Side-chain swaps in a nanobody against a toxin

The target was a toxin, or possibly one domain of it. Its site combined the face of a helix, two histidines on strands, and a loop leading into a helical stretch near the end of the chain.

Target sequence: MNSSFRITPRAASDLRDIAGYTLMTWGRKQRDDYLRELDKRFNWLAENPTRGKPREDIREGYRSYSQGSHVIFYLVRDTCIDIIGVLHQRMDVLSYFDESDQ

The binder was a nanobody of 124 residues, which started as: DVQLVESGGGLVQPGGSLRLSCAASGFTSSTNFMGWFRQAPGKEREFIGAIKLSNGRTYYAVSEKGRFTISRDNSKNTLYLQMNSLRPEDTAVYYCAAAAFLMAFNNPDAVPYWGQGTLVTVSS

Here is the predicted structure of the unmutated complex.
Amino acid sequence: MNSSFRITPRAASDLRDIAGYTLMTWGRKQRDDYLRELDKRFNWLAENPTRGKPREDIREGYRSYSQGSHVIFYLVRDTCIDIIGVLHQRMDVLSYFDESDQ
Amino acid sequence: DVQLVESGGGLVQPGGSLRLSCAASGFTSSTNFMGWFRQAPGKEREFIGAIKLSNGRTYYAVSEKGRFTISRDNSKNTLYLQMNSLRPEDTAVYYCAAAAFLMAFNNPDAVPYWGQGTLVTVSS
């Protein structure tokens, strides 16, 4: 199945924070490397949508996959996946999704 | 020139509640997050949670069991930590912190601004 990914506003905000922090802390090369690995993983998940862990403890249809220091959250659509969050592994998942962005 | 001053610490019995305050001043447009850490005797500083100043969205450490709530008063640049059902293992110095990026809170060495801390002791 041909699959691509889309990035929700919440996930985009997460990626901007990661990009800004990694640039400031480690420099351009390390920022680009970290973001490139995330992009590779998003493409891989789009091609392999069932390889992520089911996360129905959060909400029906949610899946997750660990990458580096972060956990990628996504939903499987008909022809793509939606990246719905990129949360640091030390942060609480349920409260992250329980905010008023319902 | 960011300054953070915590208050509200003290002695409390197990099962009790306590609210900490952090008064903030000197913020620049690049100061986007405030948050709380604690440091128990003999341990490293432990992240509790943070709030995004622009929209009030909160983020909690995975280790939080839902007993602590972060909030703030926008008009006074004051951050709060409401702590309920306190236990002896919550005994620690509690620190207010501020940073430009949320990810900084997962690496305390990257946090540029700290308060002096306020001691919370939970003991009968």

Every structure here came from a model and every outcome from evaluating those structures, so nothing was measured. Numbering runs sequentially along each chain and follows no antibody scheme.

In the starting model, the nanobody's third binding loop, CDR3, lay against the target's helix around Asp17 and Tyr21 and reached its His70 and His88. The CDR2 loop and nearby framework met target Arg10 and the stretch from Arg90 to Glu99. Each design made one swap in the current lead, the best design up to that point.

The binder with Arg57 to Glu, in CDR2, was predicted to fall far short of the starting design. The arginine had rested against target Arg10, despite their shared positive charge, and hydrogen bonded to the backbone of target Tyr96. Reversing the charge looked helpful on paper, but the model could not place this variant reliably, which left the cause unclear. Arg57 stayed.

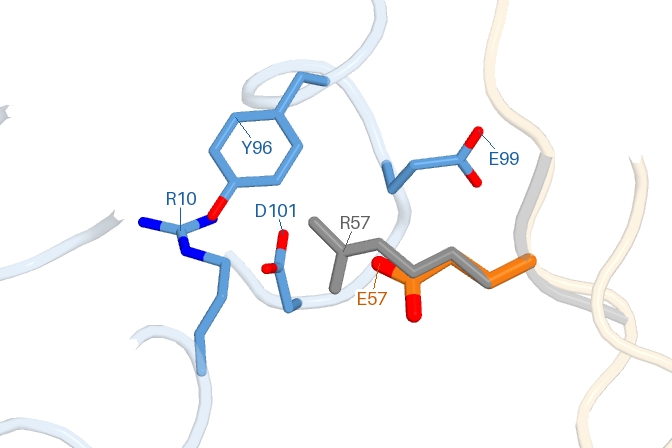
Arg57 to Glu, overlaid on the earlier pose, with the old side chain in gray, the new one in orange, and target Arg10, Tyr96, Glu99 and Asp101 in blue. These views use one predicted model apiece and draw its polar contacts as dashes; the text counts only contacts that most of the models share.

According to the prediction, Phe101 to Tyr in CDR3 made the binder better at holding the target. Both rings lay against Asp17, Gly20, Tyr21 and Met24 of the target's helix. The added hydroxyl may have suited this partly polar surface, though no new hydrogen bond appeared. This design became the current lead.

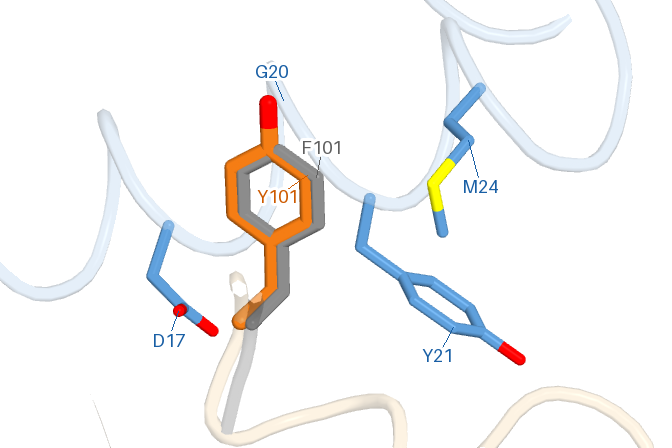
Phe101 to Tyr, with target Asp17, Gly20, Tyr21 and Met24.

Swapping Asn106 to Arg, further along CDR3, sharply reduced predicted engagement. The asparagine had leaned on target His88, while the variant had no dependable docked arrangement. A long, positive side chain may have been unwelcome so near target Arg90. The swap was dropped.

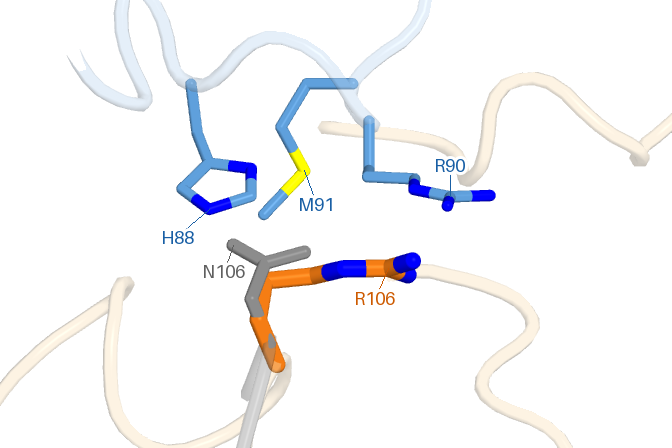
Asn106 to Arg, with target His88, Arg90 and Met91.

I'd call Asn106 to Leu a heavy loser for predicted binding. Leucine kept the contact with target His88, reached the target's Arg90 and Met91, and hydrogen bonded to that arginine through its backbone. These richer contacts did not explain the loss, and the current lead kept Asn106.

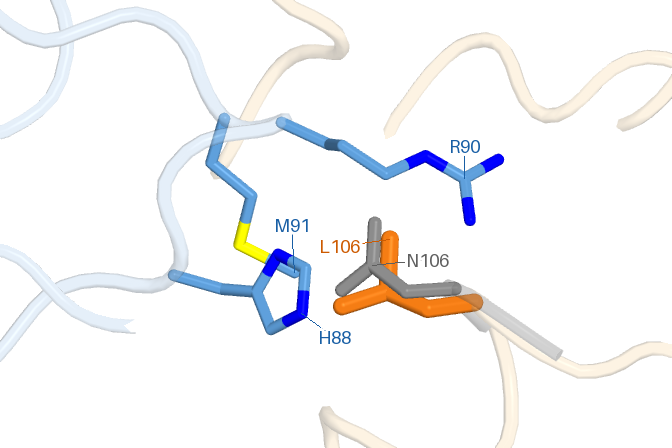
Asn106 to Leu, with target His88, Arg90 and Met91.

The binder with Leu102 to Tyr, also in CDR3, was predicted to underperform the current lead by a wide margin. Leucine had touched target Met91 while its backbone hydrogen bonded to target Asp17. With tyrosine the model found no convincing fit, perhaps because the ring needed more room. Leu102 remained.

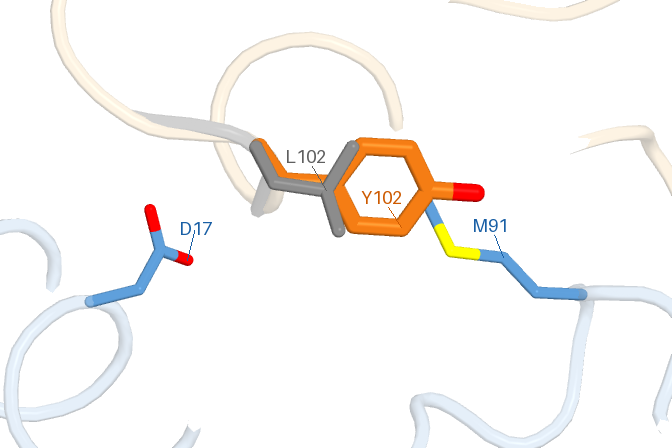
Leu102 to Tyr, overlaid on the earlier pose, with target Asp17 and Met91.

By the prediction, Asn107 to Gly in CDR3 made the binder worse at holding the target. The asparagine's hydrogen bond to target Tyr21 disappeared, glycine made no lasting contact, and the binder's Ala104 also came away from that tyrosine. Losing the bond probably mattered, and glycine may have loosened the loop too. The swap was not kept.

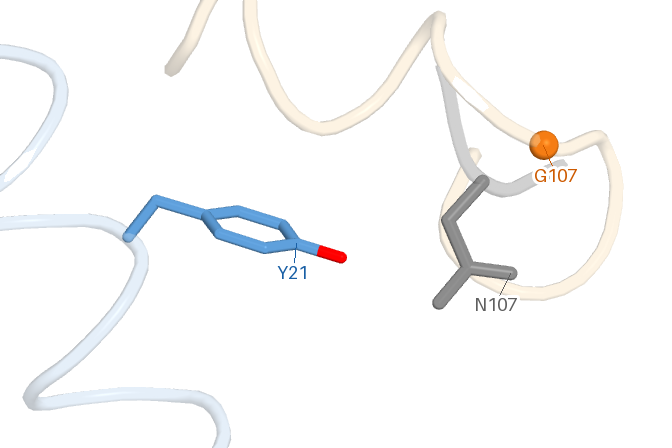
Asn107 to Gly, with target Tyr21.

Changing Leu102 to Ile left predicted engagement comparable to the current lead's. Isoleucine preserved the backbone bond to target Asp17 and the contact with target Met91, and added some packing against the aspartate. A nonpolar side chain of the same size seemed acceptable, but with no clear gain, leucine stayed.

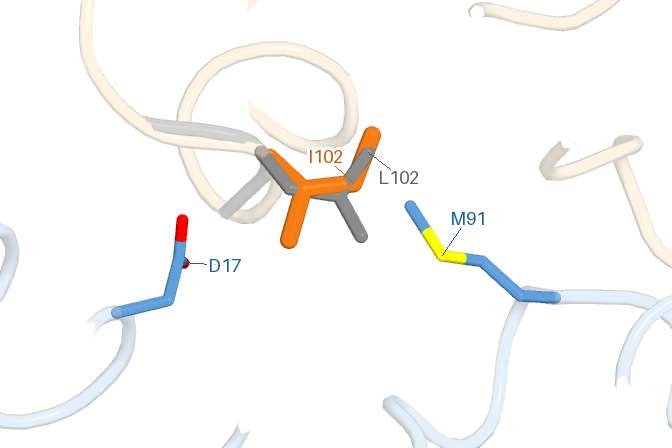
Leu102 to Ile, with target Asp17 and Met91.

I'd call Met103 to Asn, in CDR3, a big winner for predicted binding. Methionine had nestled among the target's Ile18, Tyr21, His70 and His88. Asparagine kept the Tyr21 contact and the backbone bond to target Asp17, and added side-chain hydrogen bonds to Asp17 and His70. Elsewhere, binder Val62 gained a contact with target Met91, and binder Ala110 lost one with target Tyr21. A compact amide apparently served the polar groups in this pocket better than greasy bulk did. The current lead now carried Tyr101 and Asn103.

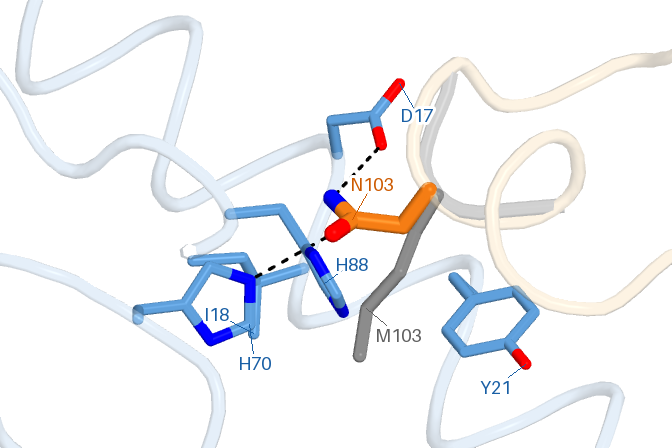
Met103 to Asn, with target Asp17, Ile18, Tyr21, His70 and His88.

The binder with Asn103 to Ala was predicted to trail far behind the current lead. Alanine retained the backbone bond to target Asp17 and the contact with target Tyr21, but gave up both side-chain hydrogen bonds. A new salt bridge from binder Lys65 to target Asp92 and the return of binder Ala110 to Tyr21 did not compensate. Smallness alone seemed insufficient, and Asn103 stayed.

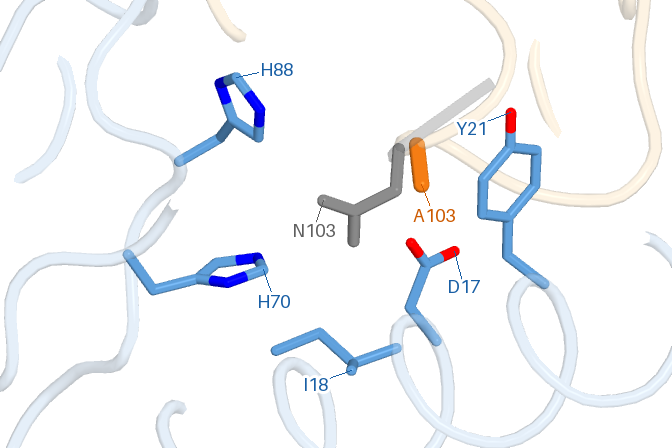
Asn103 to Ala, with target Asp17, Ile18, Tyr21, His70 and His88.

According to the prediction, Asn103 to His made the binder much worse at holding the target. Histidine still hydrogen bonded to the target's Asp17 and His70, and pressed against its Ile18, Tyr21, His70 and His88. Having the same bonding partners was therefore not enough, possibly because the larger ring crowded the pocket. This design was set aside.

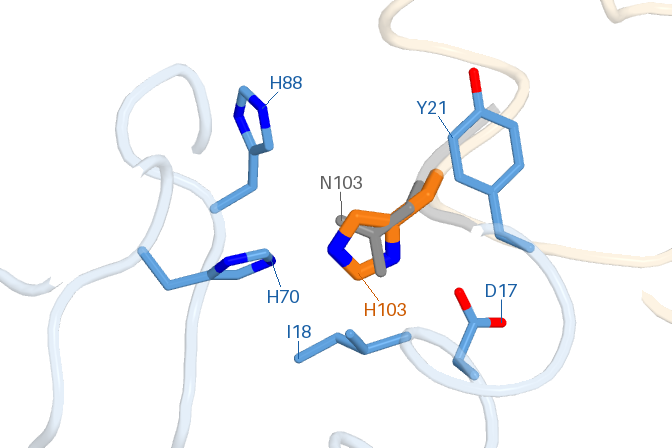
Asn103 to His, with target Asp17, Ile18, Tyr21, His70 and His88.

Leu102 to Tyr, now made alongside Asn103, greatly reduced predicted engagement. Leucine's contacts with target Asp17 and Met91 again gave way to a complex that could not be modelled with confidence. Changing the neighbouring residue had not rescued tyrosine, so Leu102 remained.

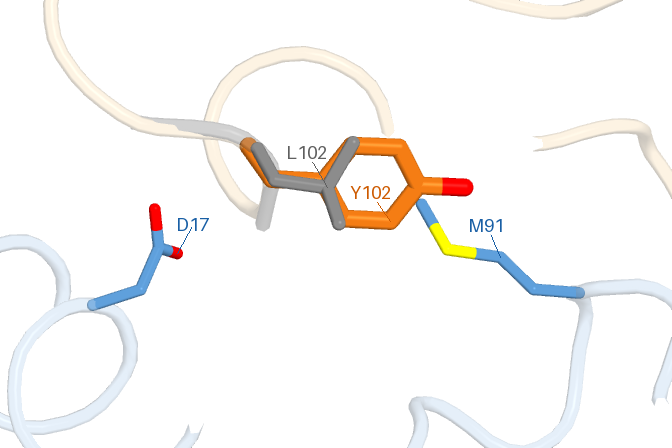
Leu102 to Tyr, overlaid on the earlier pose, with target Asp17 and Met91.

I'd count Tyr101 to Met as a large loss for predicted binding. Methionine touched the same target residues, Asp17, Gly20, Tyr21 and Met24, so the contacts alone gave no explanation. Glycine leaves a shallow patch on a helix, which a flat ring may cover better than a flexible chain. Tyr101 was retained.

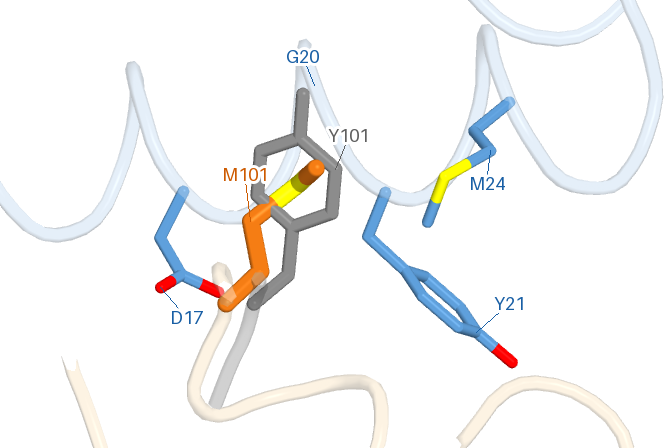
Tyr101 to Met, with target Asp17, Gly20, Tyr21 and Met24.

The binder with Asn106 to Phe was predicted to outbind the current lead. Where asparagine had met only target His88, the ring also lay against the target's Arg90 and Met91. That methionine gained a contact with binder Tyr59 and lost those with binder Phe47 and Val62. Leucine at 106 had reached the same residues and fared badly, which suggested that a flat aromatic face mattered, although leucine had been tried before Asn103 was in place. Phe106 joined the current lead.

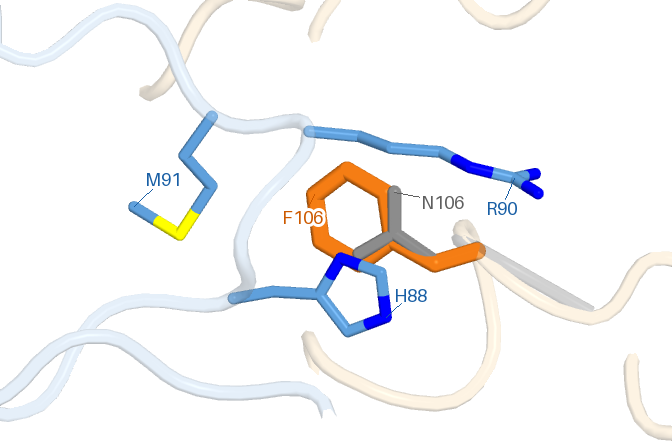
Asn106 to Phe, with target His88, Arg90 and Met91.

In the prediction, Asn103 to Leu left the binder far less able to hold the target. No trustworthy placement emerged. Leucine resembles asparagine in shape but cannot make its side-chain hydrogen bonds to target Asp17 and His70, which pointed to a need for polarity. The swap was discarded.

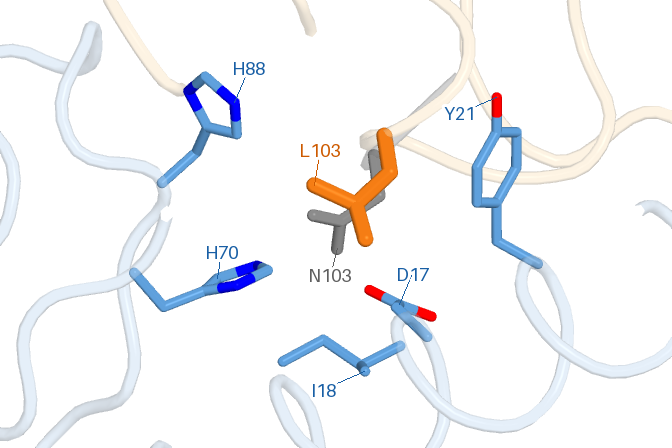
Asn103 to Leu, with target Asp17, Ile18, Tyr21, His70 and His88.

The computed effect of Asn107 to Leu was a steep drop in engagement. Leucine traded the hydrogen bond to target Tyr21 for packing against target Trp26. As with glycine, losing that bond went with a poorer result, so the polar link looked worth more than the new nonpolar contact. Asn107 stayed.

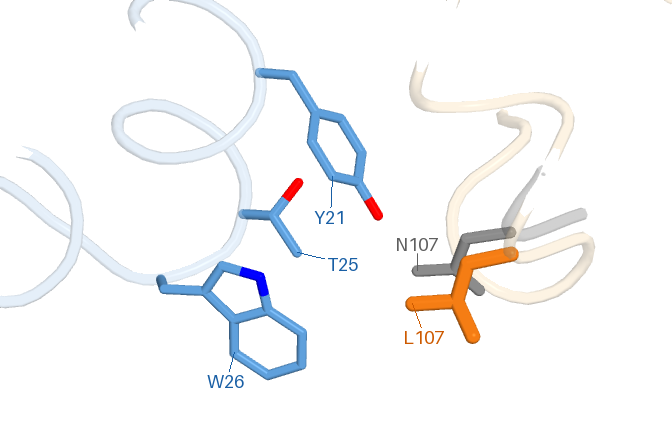
Asn107 to Leu, with target Tyr21, Thr25 and Trp26.

I'd call Asn103 to Tyr a major loser for predicted binding. Asparagine had bridged target Asp17 and His70, whereas the tyrosine variant never settled into a reliable arrangement. The ring was plausibly too large for the pocket, and the current lead was unchanged.

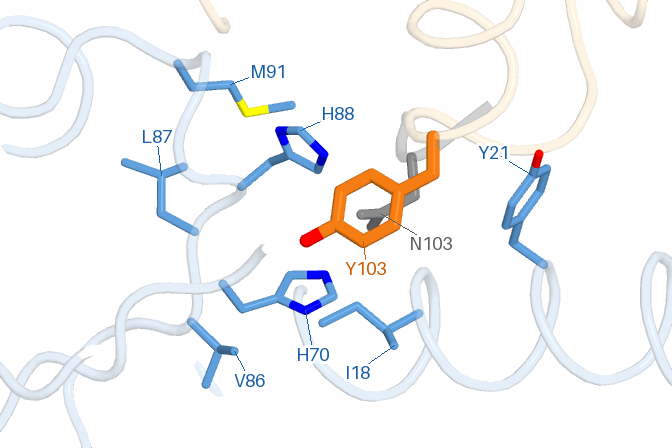
Asn103 to Tyr, with target residues including Ile18, Tyr21, His70 and His88.

The binder with Arg57 to Met was predicted to roughly match the current lead. Methionine gave up arginine's contacts with target Arg10 and Tyr96, including the hydrogen bond, and only grazed target Glu99. Relief from charge repulsion may have offset those losses. Glutamate's earlier showing might then reflect the target's acidic tail nearby, though that is conjecture. Arg57 was kept.

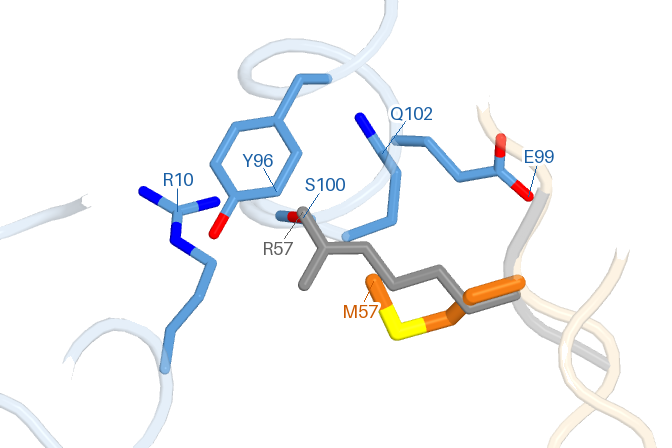
Arg57 to Met, with target Arg10, Tyr96, Glu99, Ser100 and Gln102.

The best design overall combined Phe101 to Tyr, Met103 to Asn and Asn106 to Phe. Its interface was modelled with confidence, and it was predicted to bind far better than the starting nanobody.

Final sequence: DVQLVESGGGLVQPGGSLRLSCAASGFTSSTNFMGWFRQAPGKEREFIGAIKLSNGRTYYAVSEKGRFTISRDNSKNTLYLQMNSLRPEDTAVYYCAAAAYLNAFFNPDAVPYWGQGTLVTVSS

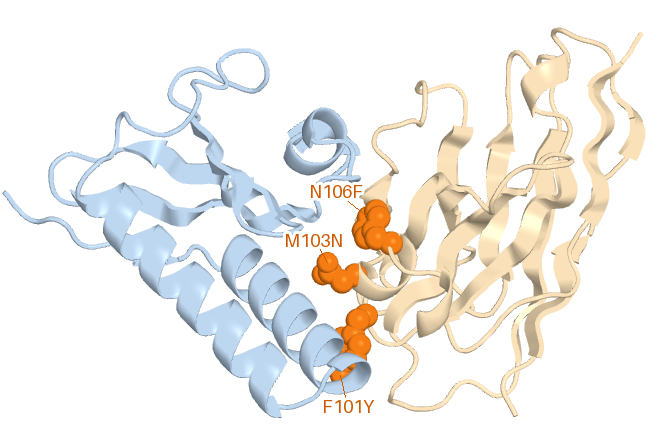
The whole final complex, with the target in pale blue, the binder in pale orange, and the side chains that differ from the start as orange spheres.

The predictions favored an interface carried by CDR3, with the binder's framework residues Tyr60 and Val62 bonding backbone to backbone with target Asp92 and Arg90. At binder position 103 they preferred a compact polar side chain, asparagine, bridging target Asp17 and His70. On either side they favored aromatic rings: tyrosine at 101 against the target's helix, and phenylalanine at 106 against its His88, Arg90 and Met91. Binder position 102 suited leucine or isoleucine, and 107 did best with asparagine bonded to target Tyr21. Position 57 accepted arginine or methionine.

In the binder, the predictions argued against glutamate at 57, methionine at 101, tyrosine at 102, tiny, greasy or bulky residues at 103, arginine or leucine at 106, and glycine or leucine at 107. They appeared to reward matching the shape and polarity of each patch of the target more than simply touching more of it.